Antibody substitutions against a TIGR02450 family Trp-rich protein

The surface this antibody Fv covers takes in the target's N-terminal stretch, a nearby loop, a later helix and the C-terminal tail, and it is dotted with lysines and arginines. The target is a TIGR02450 family Trp-rich protein from Gammaproteobacteria. Every structure and every effect on binding described here is computed, not measured.

Target sequence: MNRIHPKALYGSKWTKTHVEGKERHFMVIDVEFDENQKVTRCLIQAVINHRLFPIDWRELKNQENWIMGWK

Starting design: VH: QVQLVQSGAEVKKPGSSVKVSCKASGGVFEDDNYSWVRQAPGQGLEYLGWIDLYDLAAKYNEKFKGRVTITADKSTSTAYMELSSLRSEDTAVYYCARDDMLEDEPLSFYAYWGQGTMVTVSS VL: DVVMTQSPLSLPVTLGQPASISCRSSQSLLDFNGYTRLYWFQQRPGQSPRRLIYKVSDRSSGVPDRFSGSGSGTDFTLKISRVEAEDVGVYYCMQTRHNPDTFGQGTKLEIK

Co-folded model of the target and the binder:
């Protein structure tokens, strides 16, 4: 279980545990908040090819799928 | 403002279990995390573990592996810590602490603390 | 486990004078996003701990600006610019970079 603060999401580095293609390392490049400070958009980018993926930021908490940092 | 109210003091026999509750009021946000910390008389602070209220996943200090269980009830905004196989050295004040996930500055962990629950283990 | 070592463990201070508490970690507290996960708590006699500082230098709401935190890597300092009677208590540093979270031994601040 990864301990994440929503205000630390932007620029965070991640490694996908079940690599698809060559997309192993990711960075969160955009985070949007509503008036109640809840995350409304989280955009993660594959480092190798710059492909962009919308993600529910809470999925990053699951250590079975995501490791903090580029490992 | 967030307030954390813990259950009352407990006196327990060695070998039994204790379950301490921590109810949050004000600023309830399901993404918050709860940590449990204890303090033996005249001693410092010792971390037990934490729980994420979103998915109810918990992580523990390995020192307490197999004896500590941390749970929560989202509907009542209440976290629980259960310590089993109690020993005299488990005599301590047990605190809950809550993160502030709404804080603008990152990493606002351990932002709010309960009043503490004294657990006395004696024969 | 990361060891957090505080110095001094006992700190008698004259009212109105500055105080300084050192905390050293056995490992770097810098995370993968460039944040240093170092916290300071105050525990007044008979009370629960209260967070003073998070992320090395960010004051919690309601904490007077006479409290300041600084440092990087493994070496951190809590300063009180002018000690007041209400500052009596035990001060702890703590880290959340490495599991398990670990606290320093505490520094007892007393008025001379």
């Amino acid at each position: 279980m990864n301990r994440i603060h929503p205000k630390a999401l932007y620029g965070s580095k991640w490694t996908k545990t079940h690599v698809e293609g060559k997309e192993r390392h990711f960075m969160v490049i955009d985070v949007e908040f509503d008036e109640n400070q809840k995350v409304t958009r989280c955009l993660i980018q594959a480092v190798i090819n710059h492909r962009l993926f919308p993600i529910d930021w809470r999925e990053l908490k699951n250590q079975e799928n995501w490791i903090m940092g580029w490992k | 403002q967030v307030q954390l109210v813990q259950s009352g003091a407990e006196v327990k026999k060695p070998g039994s279990s204790v379950k301490v509750s921590c109810k949050a009021s004000g600023g309830v946000f399901e993404d918050d995390n709860y940590s449990w910390v204890r303090q033996a008389p005249g001693q410092g602070l010792e971390y037990l573990g934490w729980i994420d209220l979103y998915d109810l996943a918990a992580k523990y200090n390995e020192k307490f592996k197999g004896r500590v269980t941390i749970t929560a009830d989202k509907s009542t905004s209440t976290a629980y810590m259960e310590l089993s196989s109690l020993r005299s050295e488990d005599t301590a004040v047990y605190y809950c602490a809550r993160d502030d996930m709404l804080e603008d500055e990152p990493l606002s962990f351990y932002a709010y603390w309960g009043q503490g629950t004294m657990v006395t283990v004696s024969s | 486990d990361v060891v957090m070592t505080q110095s001094p463990l006992s700190l008698p201070v004259t009212l109105g004078q500055p105080a300084s508490i050192s905390c050293r970690s056995s490992q770097s507290l810098l995370d993968f996003n460039g944040y240093t996960r170092l916290y300071w708590f105050q525990q007044r006699p008979g009370q629960s701990p209260r967070r003073l500082i998070y992320k090395v230098s960010d004051r919690s709401s309601g904490v007077p600006d006479r409290f300041s935190g600084s440092g990087s890597g493994t070496d951190f300092t809590l300063k009180i610019s002018r000690v007041e009677a209400e500052d009596v208590g035990v001060y702890y540093c703590m880290q959340t970079r490495h599991n398990p979270d670990t606290f320093g031994q505490g520094t007892k601040l007393e008025i001379k």

Binder residues carry H: for the heavy chain or L: for the light chain, and target residues have no prefix. Numbering runs sequentially along each chain. The starting design is the first running best.

What happens with H:Ala57Tyr and H:Ala58Phe in CDR-H2, where the first alanine rests against Met1 and the second only grazes it? Predicted binding is much weaker, and the starting design stays. The variant cannot be placed on the target reliably. There may be too little room for aromatic rings here, though either substitution could be responsible.

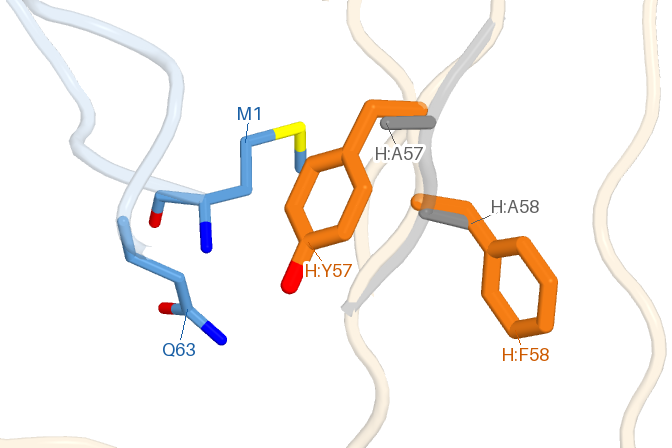
H:Ala57Tyr and H:Ala58Phe are laid onto the earlier pose near Met1 and Gln63, with old side chains gray, new ones orange and target residues blue. The close-ups each come from a single predicted structure, whose polar contacts are dashed; the text follows the consensus of the predictions, so the two can differ.

How does the design fare with H:Glu30Trp and H:Asp52Glu? H:Glu30 in CDR-H1 has no lasting contact, while H:Asp52 in CDR-H2 touches Met1 and forms a salt bridge with Lys61. The pair makes predicted binding much weaker and is dropped. No dependable pose emerges. Glutamate keeps the charge but may reach too far for this site, or the bulky tryptophan may be at fault.

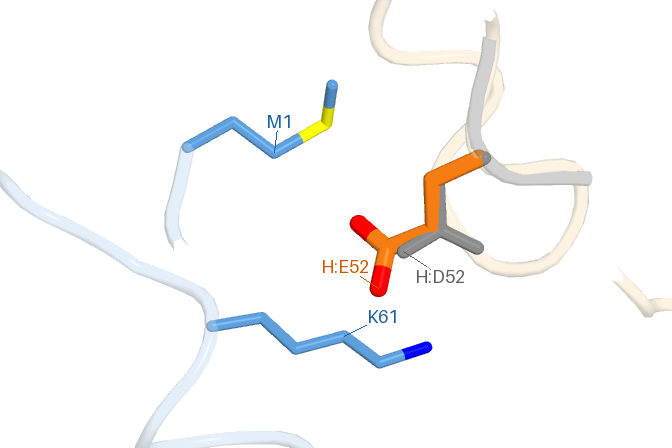
H:Asp52Glu is overlaid on the earlier pose beside Met1 and Lys61.

What does H:Asp55Tyr do at a CDR-H2 position that only brushes Met1? Predicted binding is much stronger, and this variant becomes the running best. The tyrosine lies against Met1, Lys61 and Asn62 and hydrogen-bonds to the backbone of Arg58. Its ring probably buries methionine and lysine carbons that the short aspartate leaves exposed, while its hydroxyl adds a polar anchor.

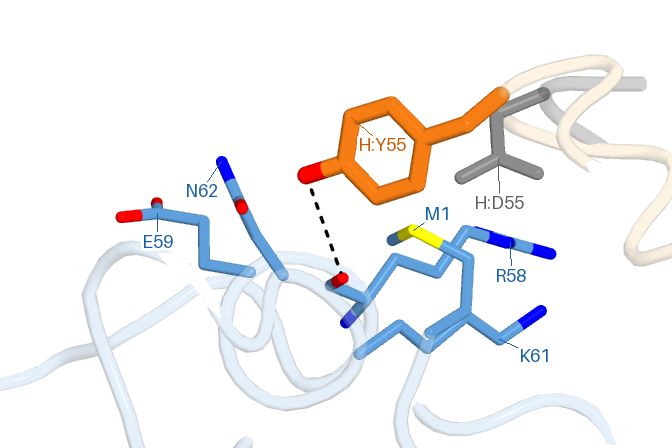
H:Asp55Tyr is shown with Met1, Arg58, Glu59, Lys61 and Asn62.

What follows from H:Asn33His in CDR-H1 with H:Leu107Ile in CDR-H3? The asparagine just reaches Arg3, and the leucine skims His5 and Ala8. Predicted binding is weaker than for the running best, so neither is kept. The histidine meets Arg3 and hydrogen-bonds to Lys61, while the isoleucine stays peripheral. H:Phe29 gains packing against Lys38 and H:Asp31 against Arg58, but the backbone of H:Glu103 loses its hydrogen bond to Lys7. These mixed changes do not clearly explain the decline.

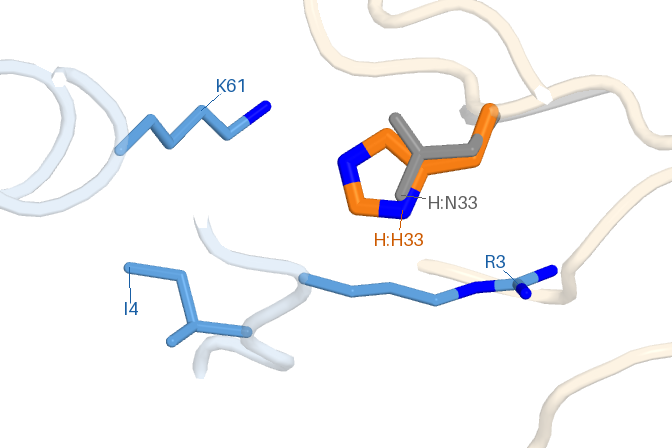
H:Asn33His appears with Arg3, Ile4 and Lys61.

What about H:Asp99Glu and H:Asp100His in CDR-H3, where the first aspartate pairs with Arg3 and the second bonds through its backbone to His5? This step gives much weaker predicted binding and is set aside. With no trustworthy pose, the cause is uncertain, but larger side chains may distort the base of the loop.

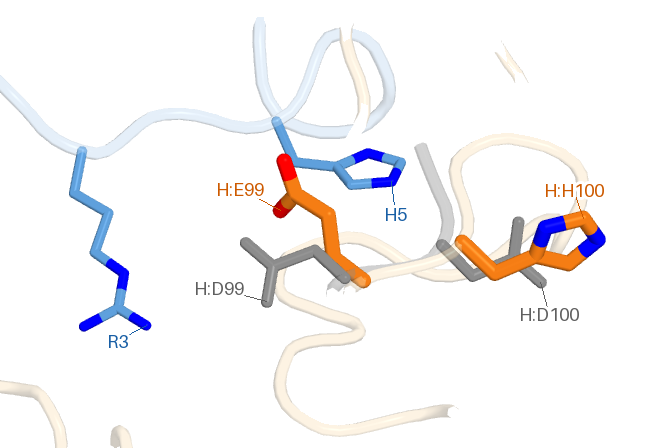
H:Asp99Glu and H:Asp100His are drawn with Arg3 and His5.

How do H:Met101Gly and L:Arg37Tyr work together? The CDR-H3 methionine sits against His5 and Pro6, and the CDR-L1 arginine lightly contacts Arg3 and Met68. Binding is predicted to be much weaker, and the running best stands. The binder finds no settled position. Glycine plausibly removes packing and loosens the loop, although the tyrosine's share cannot be separated out.

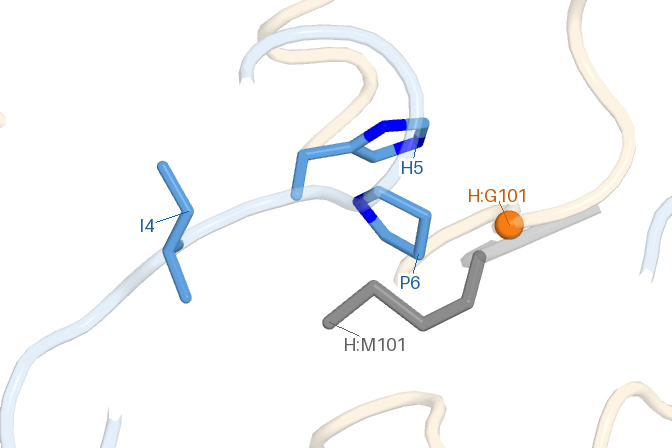
H:Met101Gly is shown beside Ile4, His5 and Pro6.

What comes of H:Pro106Ser and H:Ser108Gly in CDR-H3, where the proline presses on Lys7 and Ala8 and the serine grazes His5? The result is much weaker predicted binding, and both are discarded. No reliable complex is modelled. Both substitutions give the backbone more freedom, which may cost the loop its shape.

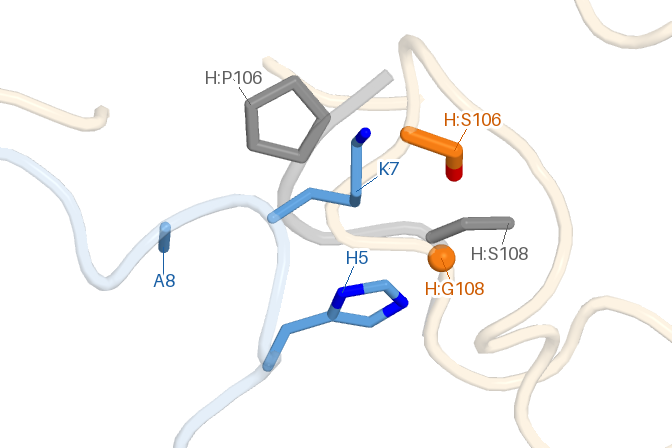
H:Pro106Ser and H:Ser108Gly appear with His5, Lys7 and Ala8.

What if H:Asp52Val replaces the salt-bridge partner of Lys61, while H:Leu107His replaces the leucine skimming His5 and Ala8? Predicted binding becomes much weaker, so the running best is unchanged. The pose is too uncertain to read. Valine cannot pair with lysine, and both this step and the glutamate variant fit a preference for aspartate at H:52, but neither tests that position alone.

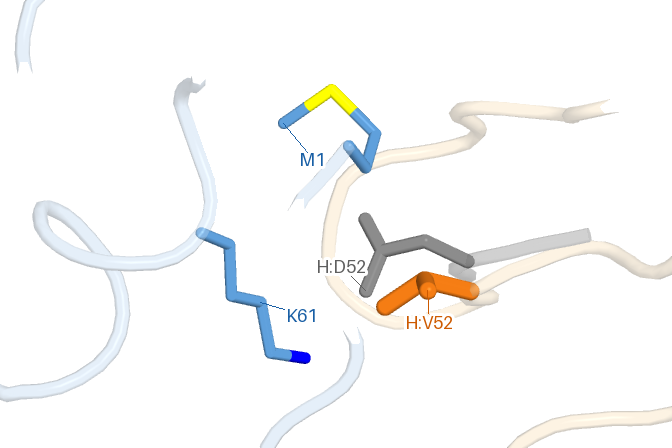
H:Asp52Val is laid onto the earlier pose near Met1 and Lys61.

What is the effect of H:Ser35Ala in CDR-H1, whose serine hydrogen-bonds to Arg3? Predicted binding is about the same, and the serine is retained. Alanine makes no lasting contact, and the salt bridge from H:Asp99 to Arg3 also disappears. These two polar links apparently add little net benefit, perhaps because water can replace them.

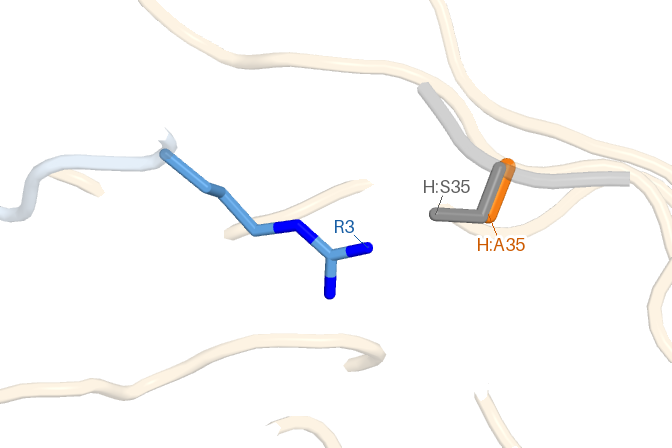
H:Ser35Ala is drawn with Arg3.

How does L:Arg37Asp fare, reversing a charge at the fringe of Arg3 and Met68? It leaves predicted binding essentially unchanged and is not carried forward. The aspartate has no persistent partner. Elsewhere, H:Phe29 meets Lys38 and H:Asp31 pairs with Lys61, while H:Asp52 loses its packing against Lys61. Charge at L:37 seems to matter little.

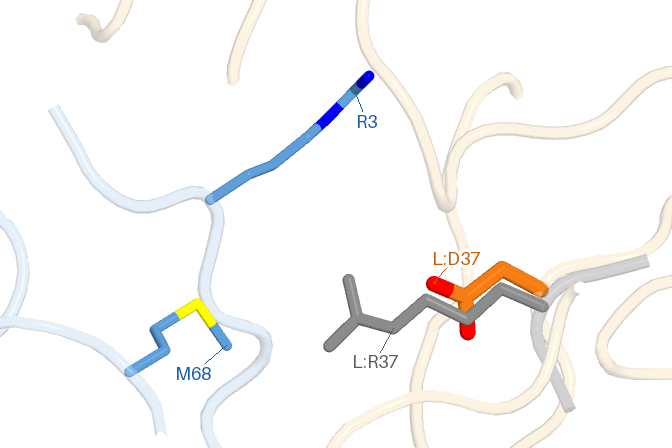
L:Arg37Asp is shown with Arg3 and Met68.

What happens when H:Phe109Leu replaces the CDR-H3 ring lying against Arg3 and His5? Predicted binding is much weaker, and phenylalanine stays. Leucine still reaches Arg3 but misses His5. H:Ser35 and H:Asp99 lose their links to Arg3 and H:Asp52 its packing against Lys61, while H:Phe29 gains contact with Lys38 and H:Leu107 with Ala8. Since those three losses are tolerated in other steps, the missing ring against His5 is the likelier cause.

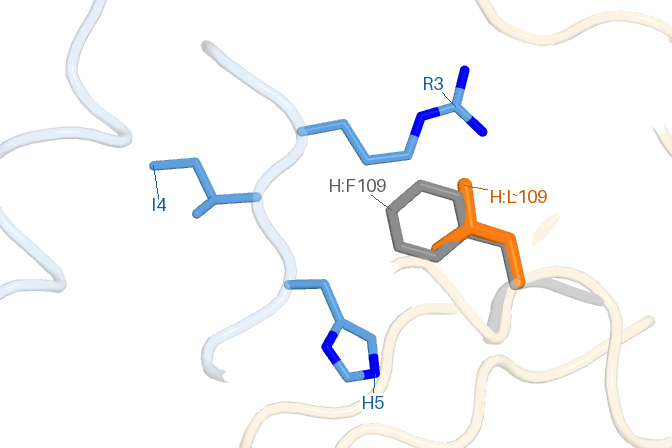
H:Phe109Leu appears with Arg3, Ile4 and His5.

What does H:Asn33Tyr do where the asparagine only just reaches Arg3? It makes predicted binding weaker and is dropped. The tyrosine contacts Arg3, Ile4 and Lys61 and hydrogen-bonds to the Ile4 backbone, and H:Glu30 and H:Tyr55 gain contacts with Arg58. However, Arg3 loses its links to H:Ser35 and H:Asp99, and Lys61 its packing with H:Asp52. As with histidine here, a ring may crowd its neighbors even while adding contacts.

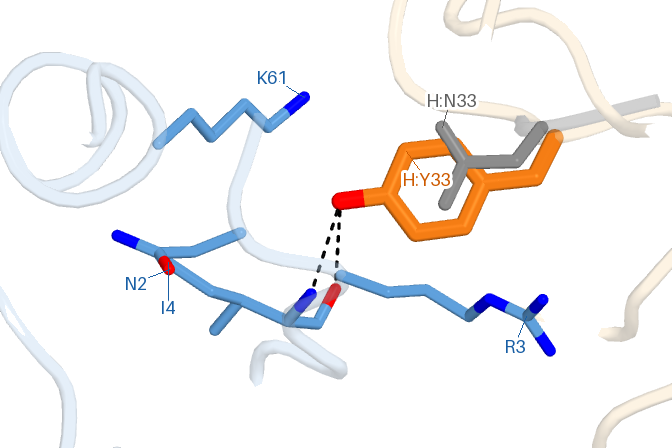
H:Asn33Tyr is drawn with Asn2, Arg3, Ile4 and Lys61.

How does H:Pro106Val alone affect the contact with Lys7 and Ala8? Binding is predicted to be much weaker, so the proline remains. No convincing pose is found. Valine is nonpolar and similar in size, which suggests that the loop depends on proline's constrained backbone. The serine variant fits the same reading.

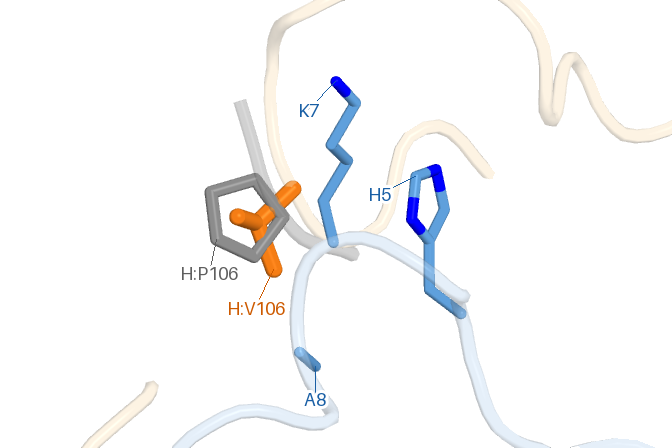
H:Pro106Val is shown beside His5, Lys7 and Ala8.

What comes of H:Asp104Lys in CDR-H3, where the aspartate forms a salt bridge with Lys7? Predicted binding is stronger, and the substitution joins H:Asp55Tyr in the running best. The lysine lies against Gln37, the bridge to Lys7 is gone, and H:Ser35 and H:Asp99 let go of Arg3. The contacts do not readily explain the gain, though an exposed salt bridge often contributes little.

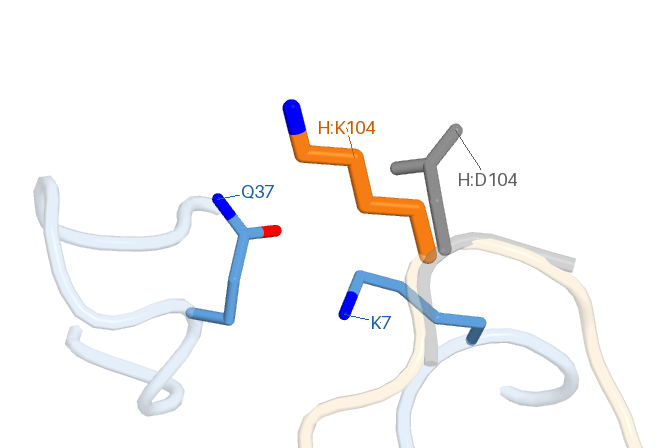
H:Asp104Lys appears with Lys7 and Gln37.

What about H:Glu103Ser with L:Phe32Asp? The CDR-H3 glutamate bonds through its backbone to Lys7, and the CDR-L1 phenylalanine rests on Met68 and Gly69. Together they give stronger predicted binding, and both enter the running best. Serine keeps the backbone bond and adds a hydrogen bond to His5. Aspartate keeps the Met68 and Gly69 contacts and adds a salt bridge to Lys71. H:Ser35 and H:Asp99 also regain Arg3. Either substitution, or both, could account for the gain.

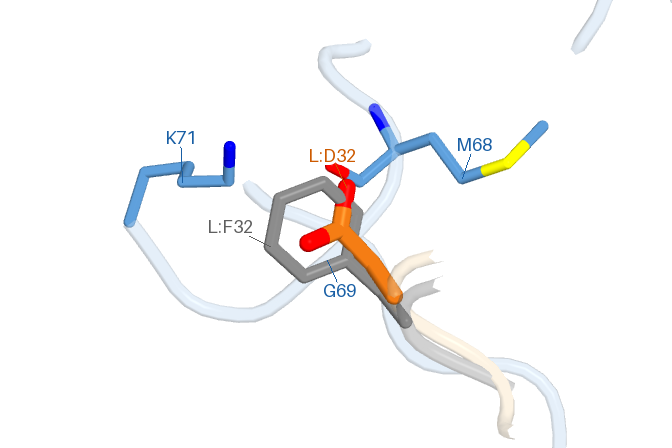
L:Phe32Asp is drawn with Met68, Gly69 and Lys71.

What does H:Leu56Gly do at a CDR-H2 position with no lasting target contact? Predicted binding stays about level, and the running best keeps its leucine. Glycine makes no steady contact either, so this side chain probably contributes little to the interface.

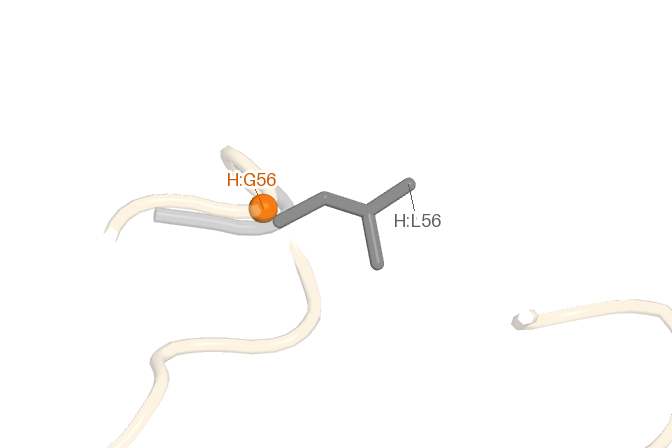
H:Leu56Gly is shown with no target residue close enough to draw.

The best design overall carries H:Asp55Tyr, H:Glu103Ser, H:Asp104Lys and L:Phe32Asp. Its predicted binding is much stronger than that of the starting design, and its interface is modelled with confidence.

Final design: VH: QVQLVQSGAEVKKPGSSVKVSCKASGGVFEDDNYSWVRQAPGQGLEYLGWIDLYYLAAKYNEKFKGRVTITADKSTSTAYMELSSLRSEDTAVYYCARDDMLSKEPLSFYAYWGQGTMVTVSS VL: DVVMTQSPLSLPVTLGQPASISCRSSQSLLDDNGYTRLYWFQQRPGQSPRRLIYKVSDRSSGVPDRFSGSGSGTDFTLKISRVEAEDVGVYYCMQTRHNPDTFGQGTKLEIK

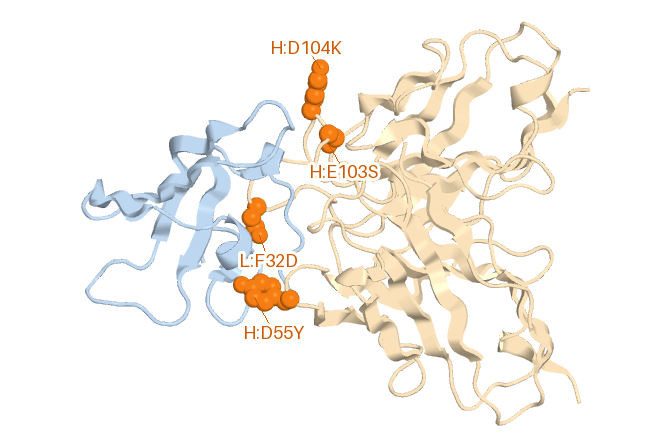
The whole final complex shows the target in pale blue and the binder in pale orange, with side chains that differ from the start as orange spheres.

What does this target want from a binder? The predictions favor a well-shaped CDR-H3 along the stretch from Arg3 to Ala8, with an aromatic ring at H:109, proline at H:106 and probably a substantial nonpolar side chain at H:101. In CDR-H2 they favor tyrosine at H:55, spanning Met1, Lys61 and Asn62, and probably aspartate at H:52 facing Lys61. Lysine is preferred to aspartate at H:104. Serine at H:103 near His5 and aspartate at L:32 near Lys71 are favored as a pair. H:Trp50 and L:Asp101 at Arg3, and H:Asp31 and H:Tyr54 at Arg58, also support the modelled interface, though no step varies them.

The predictions disfavor rings at H:33, paired aromatics at H:57 and H:58, enlarging H:Asp99 and H:Asp100 together, and substitutions likely to loosen CDR-H3. Despite the target's many positive charges, not every salt bridge is worth keeping, and extra contacts appear to help only where the side chain fits its surroundings.